# Refining a minibinder against a bacterial DUF1579 protein

The starting design was a 65-residue minibinder that laid two helices and their connecting loop across the β-strands of its target, a bacterial DUF1579 domain-containing protein.

Target sequence: MKYLILTALLAFADIGFCDSLPSEITPKQPTDSSLTNLLSPVGMYVVKLPSASGMGRVIILHIFKNGNALRSNIYIGRPHGDYAEEGKWQQNTDTLKLTLTGYTSRYGKEKLSKTLLFKITRNGLVTIKYDETPFGRKQINFTKVHESF

Starting binder: MKEKIIEKHLEKMLDSREFILERFVEKGSFSSEQVKESLNGIRKVLKEILLSDDFKLEEEEEEEE

The predicted pose of the binder on its target:
């Protein structure tokens, strides 16, 4: 079917609508603001940090399509330090704003009011504003987790 | 071996994680489906980390390629 259409277009044209439909260029989406819309932050992101007193620390962000967000903090081998934070997210062009309003651990729940900012990239999230200072220096950058299919 | 030890740690971490995240479902902040998806993704991520990082985790910077 597609093969046949290509052949016909080479012959005569087309009715001039060929380009309004799926020319081969169409596989690319418009480059204007759609490009920013195509970089959706929905997904899961991870960073692995060293832990001075444990086997490592993992932070996972889960950005849900419905506007919910979840930040999980997991100390490998030390579950009593585990916690999760809940909130909402908003996107403004290439910037993700994460607002965390609740905290839950095995010891209870607390209210939060934290705002984090990230730049959305193809490979993950680059922090612009984060609520922890990495000891010594570097920004905490999150790597996007890709689903395997 | 190592795989059995890792799996035991993984189970404990996931049990703790499930306990915490179920509190969000009880509160109505998240649906059960969202929590299940989060747990599944977390399990996969943690398993990959535990299986692969025991050589370069503290060295930091695995040298990717």
């Amino acid at each position: 079917m597609k093969y046949l259409i290509l052949t016909a277009l080479l012959a005569f044209a087309d009715i001039g609508f060929c380009d309004s439909l799926p020319s081969e260029i169409t596989p690319k989406q418009p480059t204007d603001s759609s490009l920013t819309n195509l970089l959706s932050p929905v997904g899961m992101y991870v960073v692995k940090l060293p832990s001075a007193s444990g086997m490592g620390r993992v932070i996972i962000l889960h950005i849900f399509k419905n506007g919910n967000a979840l930040r999980s903090n997991i100390y490998i081998g030390r579950p009593h330090g585990d916690y999760a934070e809940e909130g909402k997210w908003q996107q403004n062009t290439d910037t993700l704003k994460l607002t965390l309003t609740g905290y839950t651990s095995r010891y209870g729940k607390e209210k939060l009011s934290k705002t984090l900012l990230f730049k959305i990239t193809r490979n993950g999230l680059v922090t612009i504003k984060y609520d922890e200072t990495p000891f010594g220096r570097k920004q905490i950058n999150f790597t996007k987790v890709h689903e395997s299919f | 071996m190592k795989e059995k030890i890792i799996e035991k740690h993984l189970e404990k971490m996931l049990d703790s994680r499930e306990f915490i995240l179920e509190r969000f479902v009880e509160k109505g902040s998240f649906s059960s489906e969202q929590v299940k998806e989060s747990l599944n993704g977390i399990r996969k991520v943690l398993k990959e980390i535990l299986l692969s990082d025991d050589f370069k985790l503290e060295e930091e910077e695995e040298e990717e390629e």

All structures and binding outcomes described here were computed, and none was tested by experiment.

On the binder's first helix, I20, L21 and F24 covered a surface that included target L70, A84 and T104, while R17 and K27 formed salt bridges to target D82 and E86, respectively. The loop set F30 against target F64 and L70. The second helix brought I42, V45, L46 and I49 onto a largely nonpolar stretch containing target V46, V58, I60 and I74. Each variant was compared with the reference, meaning the best design up to that point.

## 1. M13W

Against the reference, the M13W variant lost on predicted affinity. In the first helix, methionine had rested against target I76. Tryptophan instead lay against target I74 and D82 and hydrogen-bonded to the latter. The rigid indole may have fitted less well than a flexible chain, although the contacts did not establish why. M13 was retained.

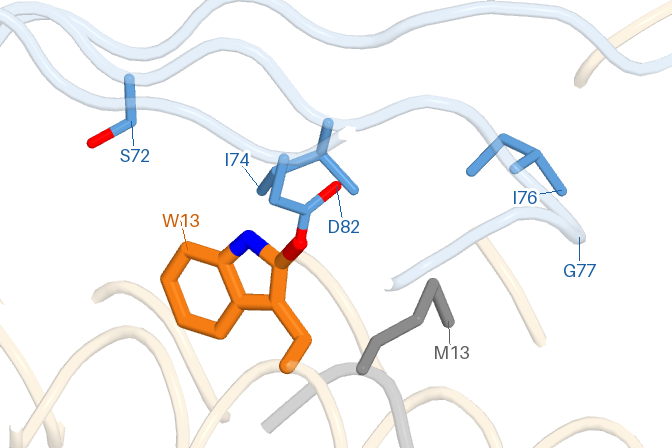
Close-up of M13W near target I74, I76 and D82, with the old side chain in gray, the new one in orange and target residues in blue. In every panel, a dashed line is a polar contact in that particular model; the text follows the consensus of the predictions, so the two can differ.

## 2. V45I

Relative to the reference, V45I strengthened the predicted association with the target. Both side chains reached from the second helix to target V46, I60 and V145, so isoleucine's extra carbon probably filled the same hydrophobic site more completely. Binder S38 also gained a hydrogen bond to target H62. This variant became the reference.

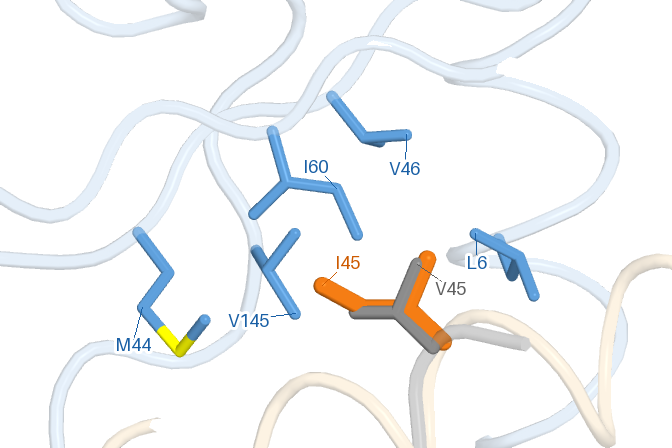
V45I beside target V46, I60 and V145.

## 3. G41F

Carrying G41F, the binder was predicted to bind worse than the reference. Glycine, in the second helix, had only grazed target M44, whereas phenylalanine contacted target M44, I60 and V145. However, binder I45 lost target V46, and hydrogen bonds from binder Q34 and S38 disappeared. The ring may have gained its contacts by crowding its neighbours, and G41 was kept.

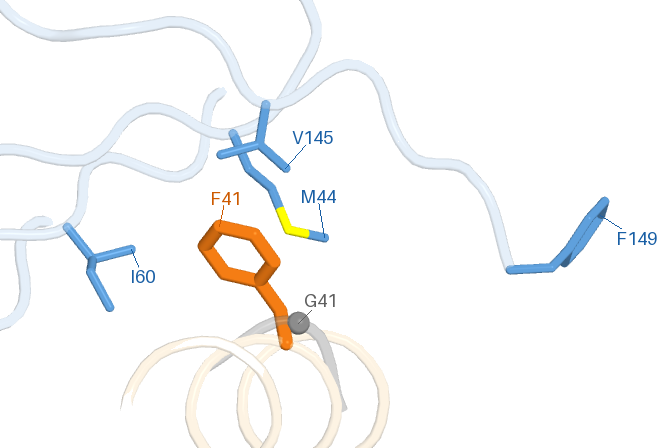
G41F with target M44, I60, V145 and F149.

## 4. F24I

When introduced into the reference, F24I had little effect on predicted binding. The first-helix phenylalanine had spanned target L70, A84, E86 and T104, while isoleucine reached only T104. Elsewhere, binder R17 lost its salt bridge and binder S16 met target P79. The contacts did not explain why the smaller footprint cost so little. F24 stayed.

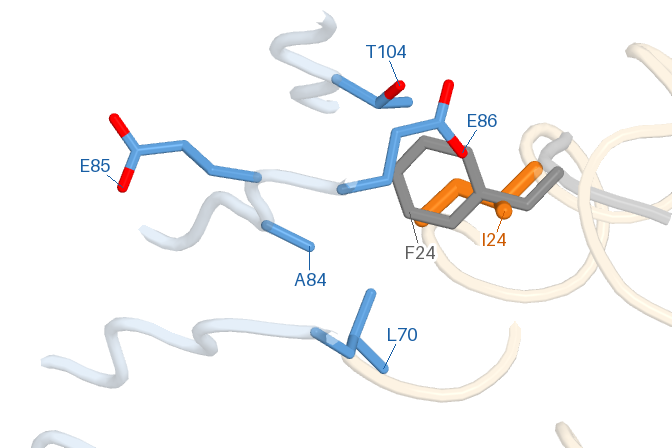
F24I with target L70, A84, E86 and T104.

## 5. K27Q

The K27Q variant roughly tied with the reference on predicted affinity. At the end of the first helix, lysine's salt bridge to target E86 gave way to hydrogen bonds with target E86 and K109. A neutral amide can both donate and accept, which plausibly offset the lost charge pair. The mutation was not carried forward.

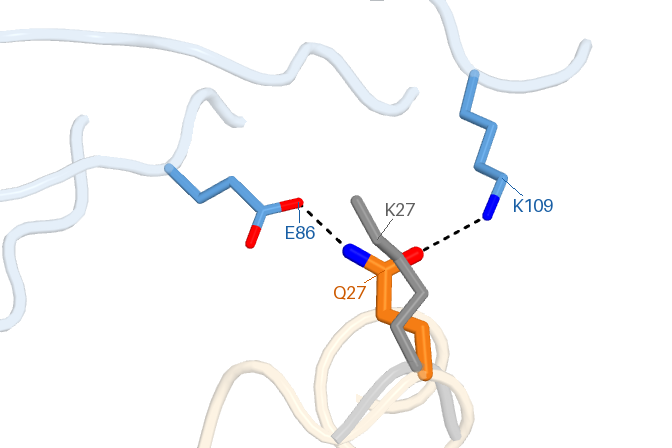
K27Q beside target E86 and K109.

## 6. I42Q

Relative to the reference, I42Q strengthened the modelled association. Isoleucine had pressed against target I60 from the second helix. Glutamine preserved that contact and added a hydrogen bond to target S72, suggesting that its amide satisfied a hydroxyl lying among nonpolar residues. The new reference carried V45I and I42Q.

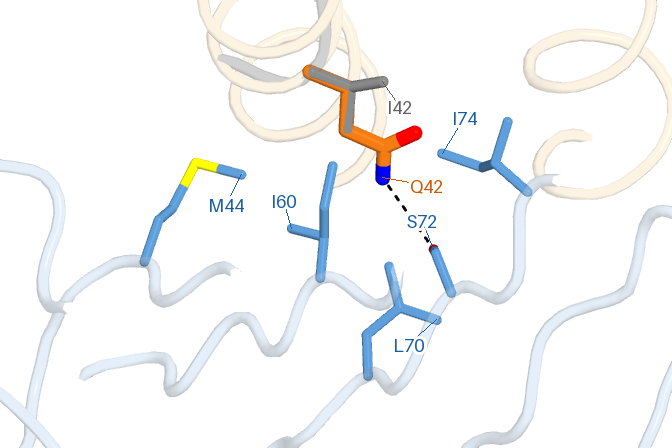
I42Q near target I60, S72 and I74.

## 7. R23K

With R23K, the binder was expected to bind much like the reference. Both long, basic side chains extended from the first helix to lie along target T104 and K109, so the guanidinium group seemed to contribute nothing special. R23 remained.

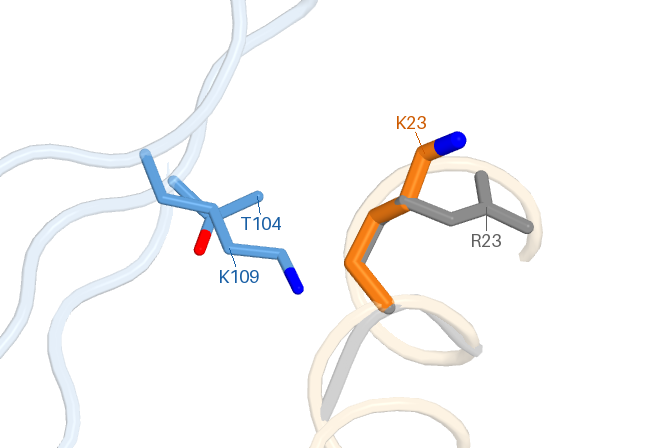
R23K alongside target T104 and K109.

## 8. Q42L

Introducing Q42L severely impaired predicted binding. Leucine still touched target I60 but could not hydrogen-bond to target S72. Binder S38 also lost its packing against target H62, and a new salt bridge between binder D53 and target K48 did not make up the difference. Both isoleucine and leucine had now fared worse than glutamine, pointing to the value of the polar tip. Q42 was kept.

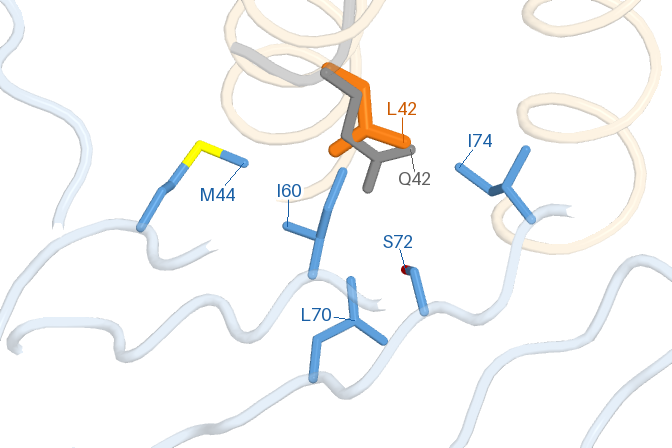
Q42L near target I60, S72 and I74.

## 9. E37K

Against the reference, the E37K variant was about level on predicted affinity. Glutamate had leaned on target H62 from the second helix, and lysine turned to target F149 instead. Neither formed a salt bridge, which may explain why reversing the charge mattered little. E37 was retained.

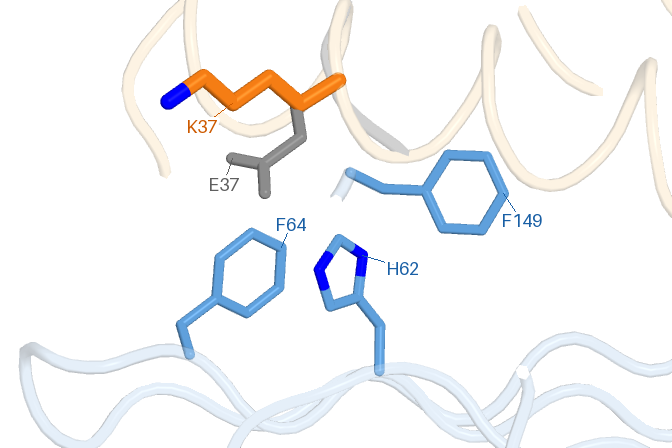
E37K with target H62, F64 and F149.

## 10. R17Y

R17Y weakened the predicted association relative to the reference. There, the first-helix arginine had touched target I74 and hydrogen-bonded to target S72 and the backbone of target N73 and Y83. Tyrosine lay against target S72, I74, D82 and A84 but kept only the bond to Y83. Binder F19 and I20 also lost contacts, so the ring may have been too bulky and too limited in its hydrogen bonding. The reference was unchanged.

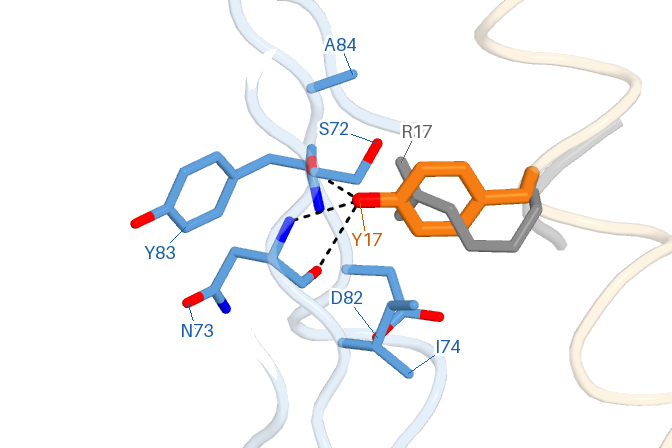
R17Y among target S72, N73, I74, D82, Y83 and A84.

## 11. R17E

Carrying R17E, the binder was predicted to bind better than the reference. Glutamate gave up arginine's backbone hydrogen bonds and its contact with target I74, but kept the bond to target S72. Meanwhile, binder M13 reached target I74 and binder I45 reached target M44. Taken with the tyrosine result, this suggested that a compact partner for S72 left the helices room to settle. R17E joined V45I and I42Q in the reference.

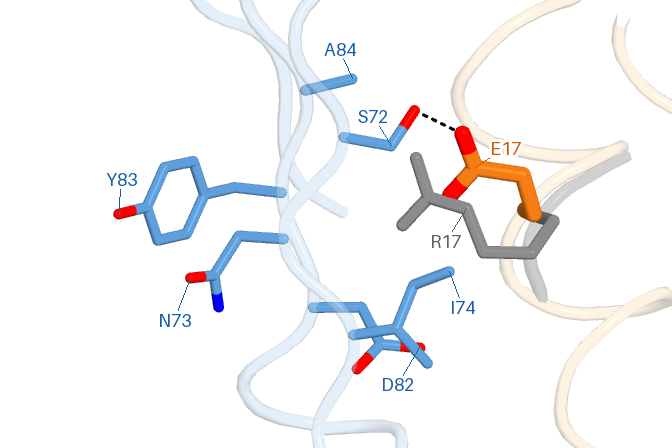
R17E among target S72, N73, I74, D82, Y83 and A84.

## 12. S38A

When introduced into this binder, S38A impaired computed binding. Alanine still touched target H62 from the second helix but lacked the hydroxyl that had hydrogen-bonded to it. Binder E37 also lost H62, and binder E17 came close to the like-charged target D82. The serine probably helped hold the helix in position, and it was retained.

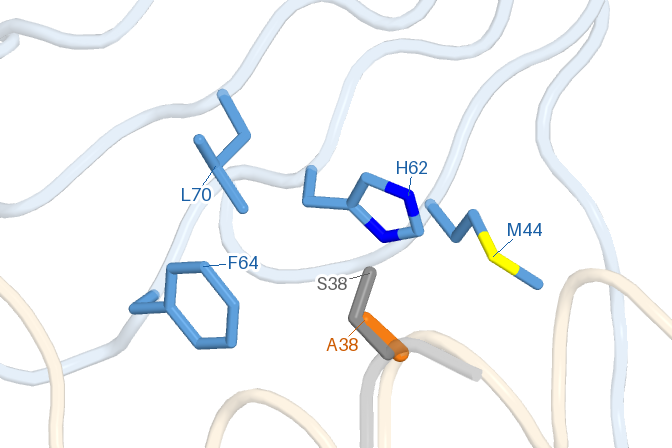
S38A near target H62, F64 and L70.

## 13. F30H

The F30H variant lost heavily to the reference on predicted affinity. From the connecting loop, phenylalanine had contacted target F64, N68, L70 and E86. Histidine kept F64 and N68 and hydrogen-bonded to target N66 and N68, but left L70 and E86. The binder shifted on the target, loosening contacts at binder F19 and I20 and bringing binder D15 near the acidic target D82. The nonpolar ring therefore appeared to anchor the whole arrangement, and F30 stayed.

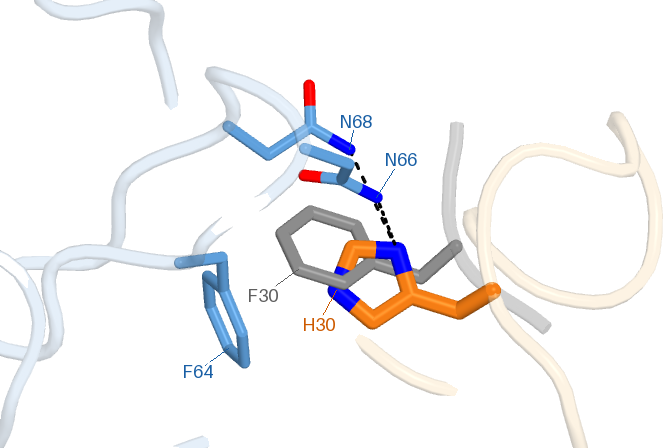
F30H with target F64, N66 and N68, the old binder superimposed on the new pose.

## 14. S16K

Relative to the reference, S16K scarcely altered the predicted association. The first-helix serine had hydrogen-bonded to target D82. Lysine formed a salt bridge with D82 and a hydrogen bond to the backbone of target R78, while binder M13 lost target I74. These gains and losses may have cancelled, and S16 was kept.

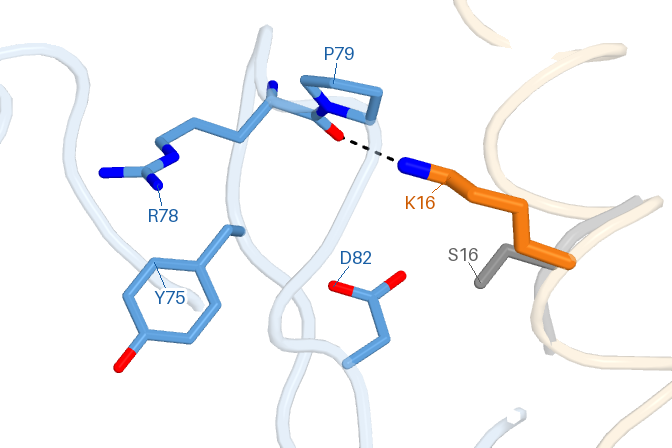
S16K near target R78, P79 and D82.

## 15. F55Y

Carrying F55Y, the binder was expected to bind about as well as the reference. Phenylalanine, in the loop after the second helix, had touched target I76, whereas tyrosine found no persistent partner. That contact apparently contributed little. The mutation was not adopted.

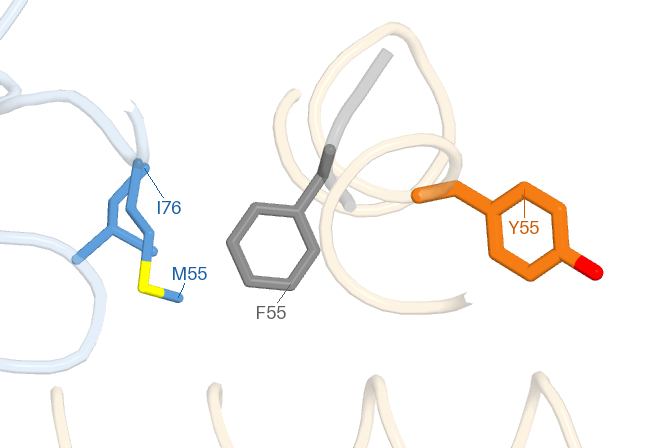
F55Y with target M55 and I76.

## 16. I45D

Introducing I45D greatly impaired predicted binding. Isoleucine had nestled among target M44, V46, I60 and V145, but with aspartate the binder could not be placed reliably on the target. Burying a carboxylate among these nonpolar side chains would strip away its water without supplying a partner, a likely reason why this site accepted valine and isoleucine so much more readily. I45 was retained.

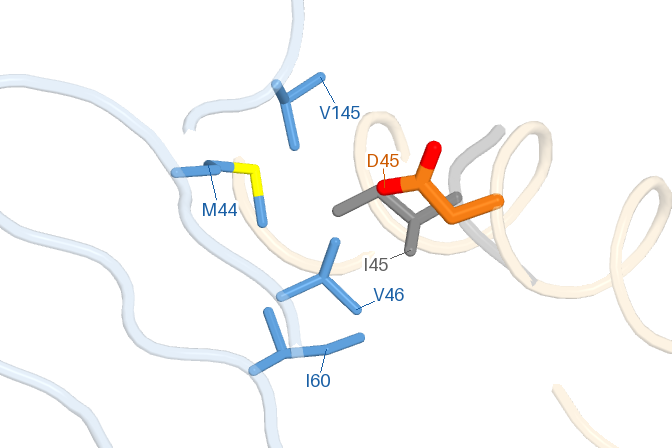
I45D with target M44, V46, I60 and V145, the variant superimposed on the earlier design's pose.

## What the target asks of a binder

The best design was variant 11, which combined R17E, I42Q and V45I. Its interface was modelled with confidence, and its predicted binding was far better than that of the starting design.

Final binder: MKEKIIEKHLEKMLDSEEFILERFVEKGSFSSEQVKESLNGQRKILKEILLSDDFKLEEEEEEEE

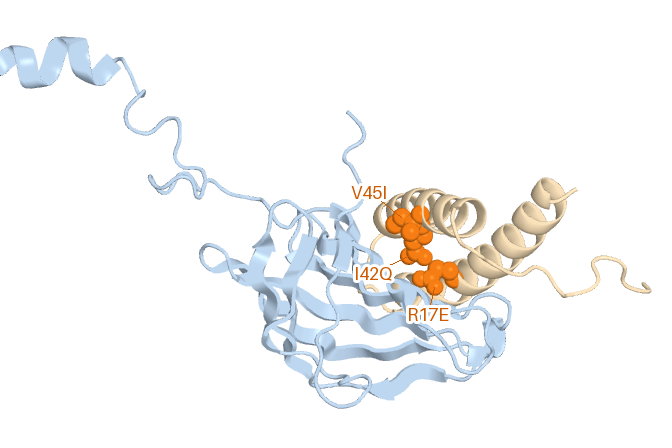
The whole final complex, with the target in pale blue, the binder in pale orange and side chains that differ from the start as orange spheres.

The predictions favored two hydrophobic anchors on the binder: isoleucine at position 45, against target M44, V46, I60 and V145, and phenylalanine at position 30, against target F64 and L70. They also favored well-placed polar groups, with binder Q42 and E17 hydrogen-bonding to target S72 and binder S38 to target H62. Binder I20, L21, L46 and I49 supplied further nonpolar contact but were never varied.

Binder positions 16, 23, 24, 27, 37 and 55 each tolerated the substitution tried. The predictions disfavored bulky aromatic rings at positions 13, 17 and 41, loss of the hydrogen-bonding group at 38 or 42, and polar or charged replacements for either anchor. Additional contacts alone did not ensure better predicted binding, and the mutations that helped improved the fit while largely sparing the interactions around them.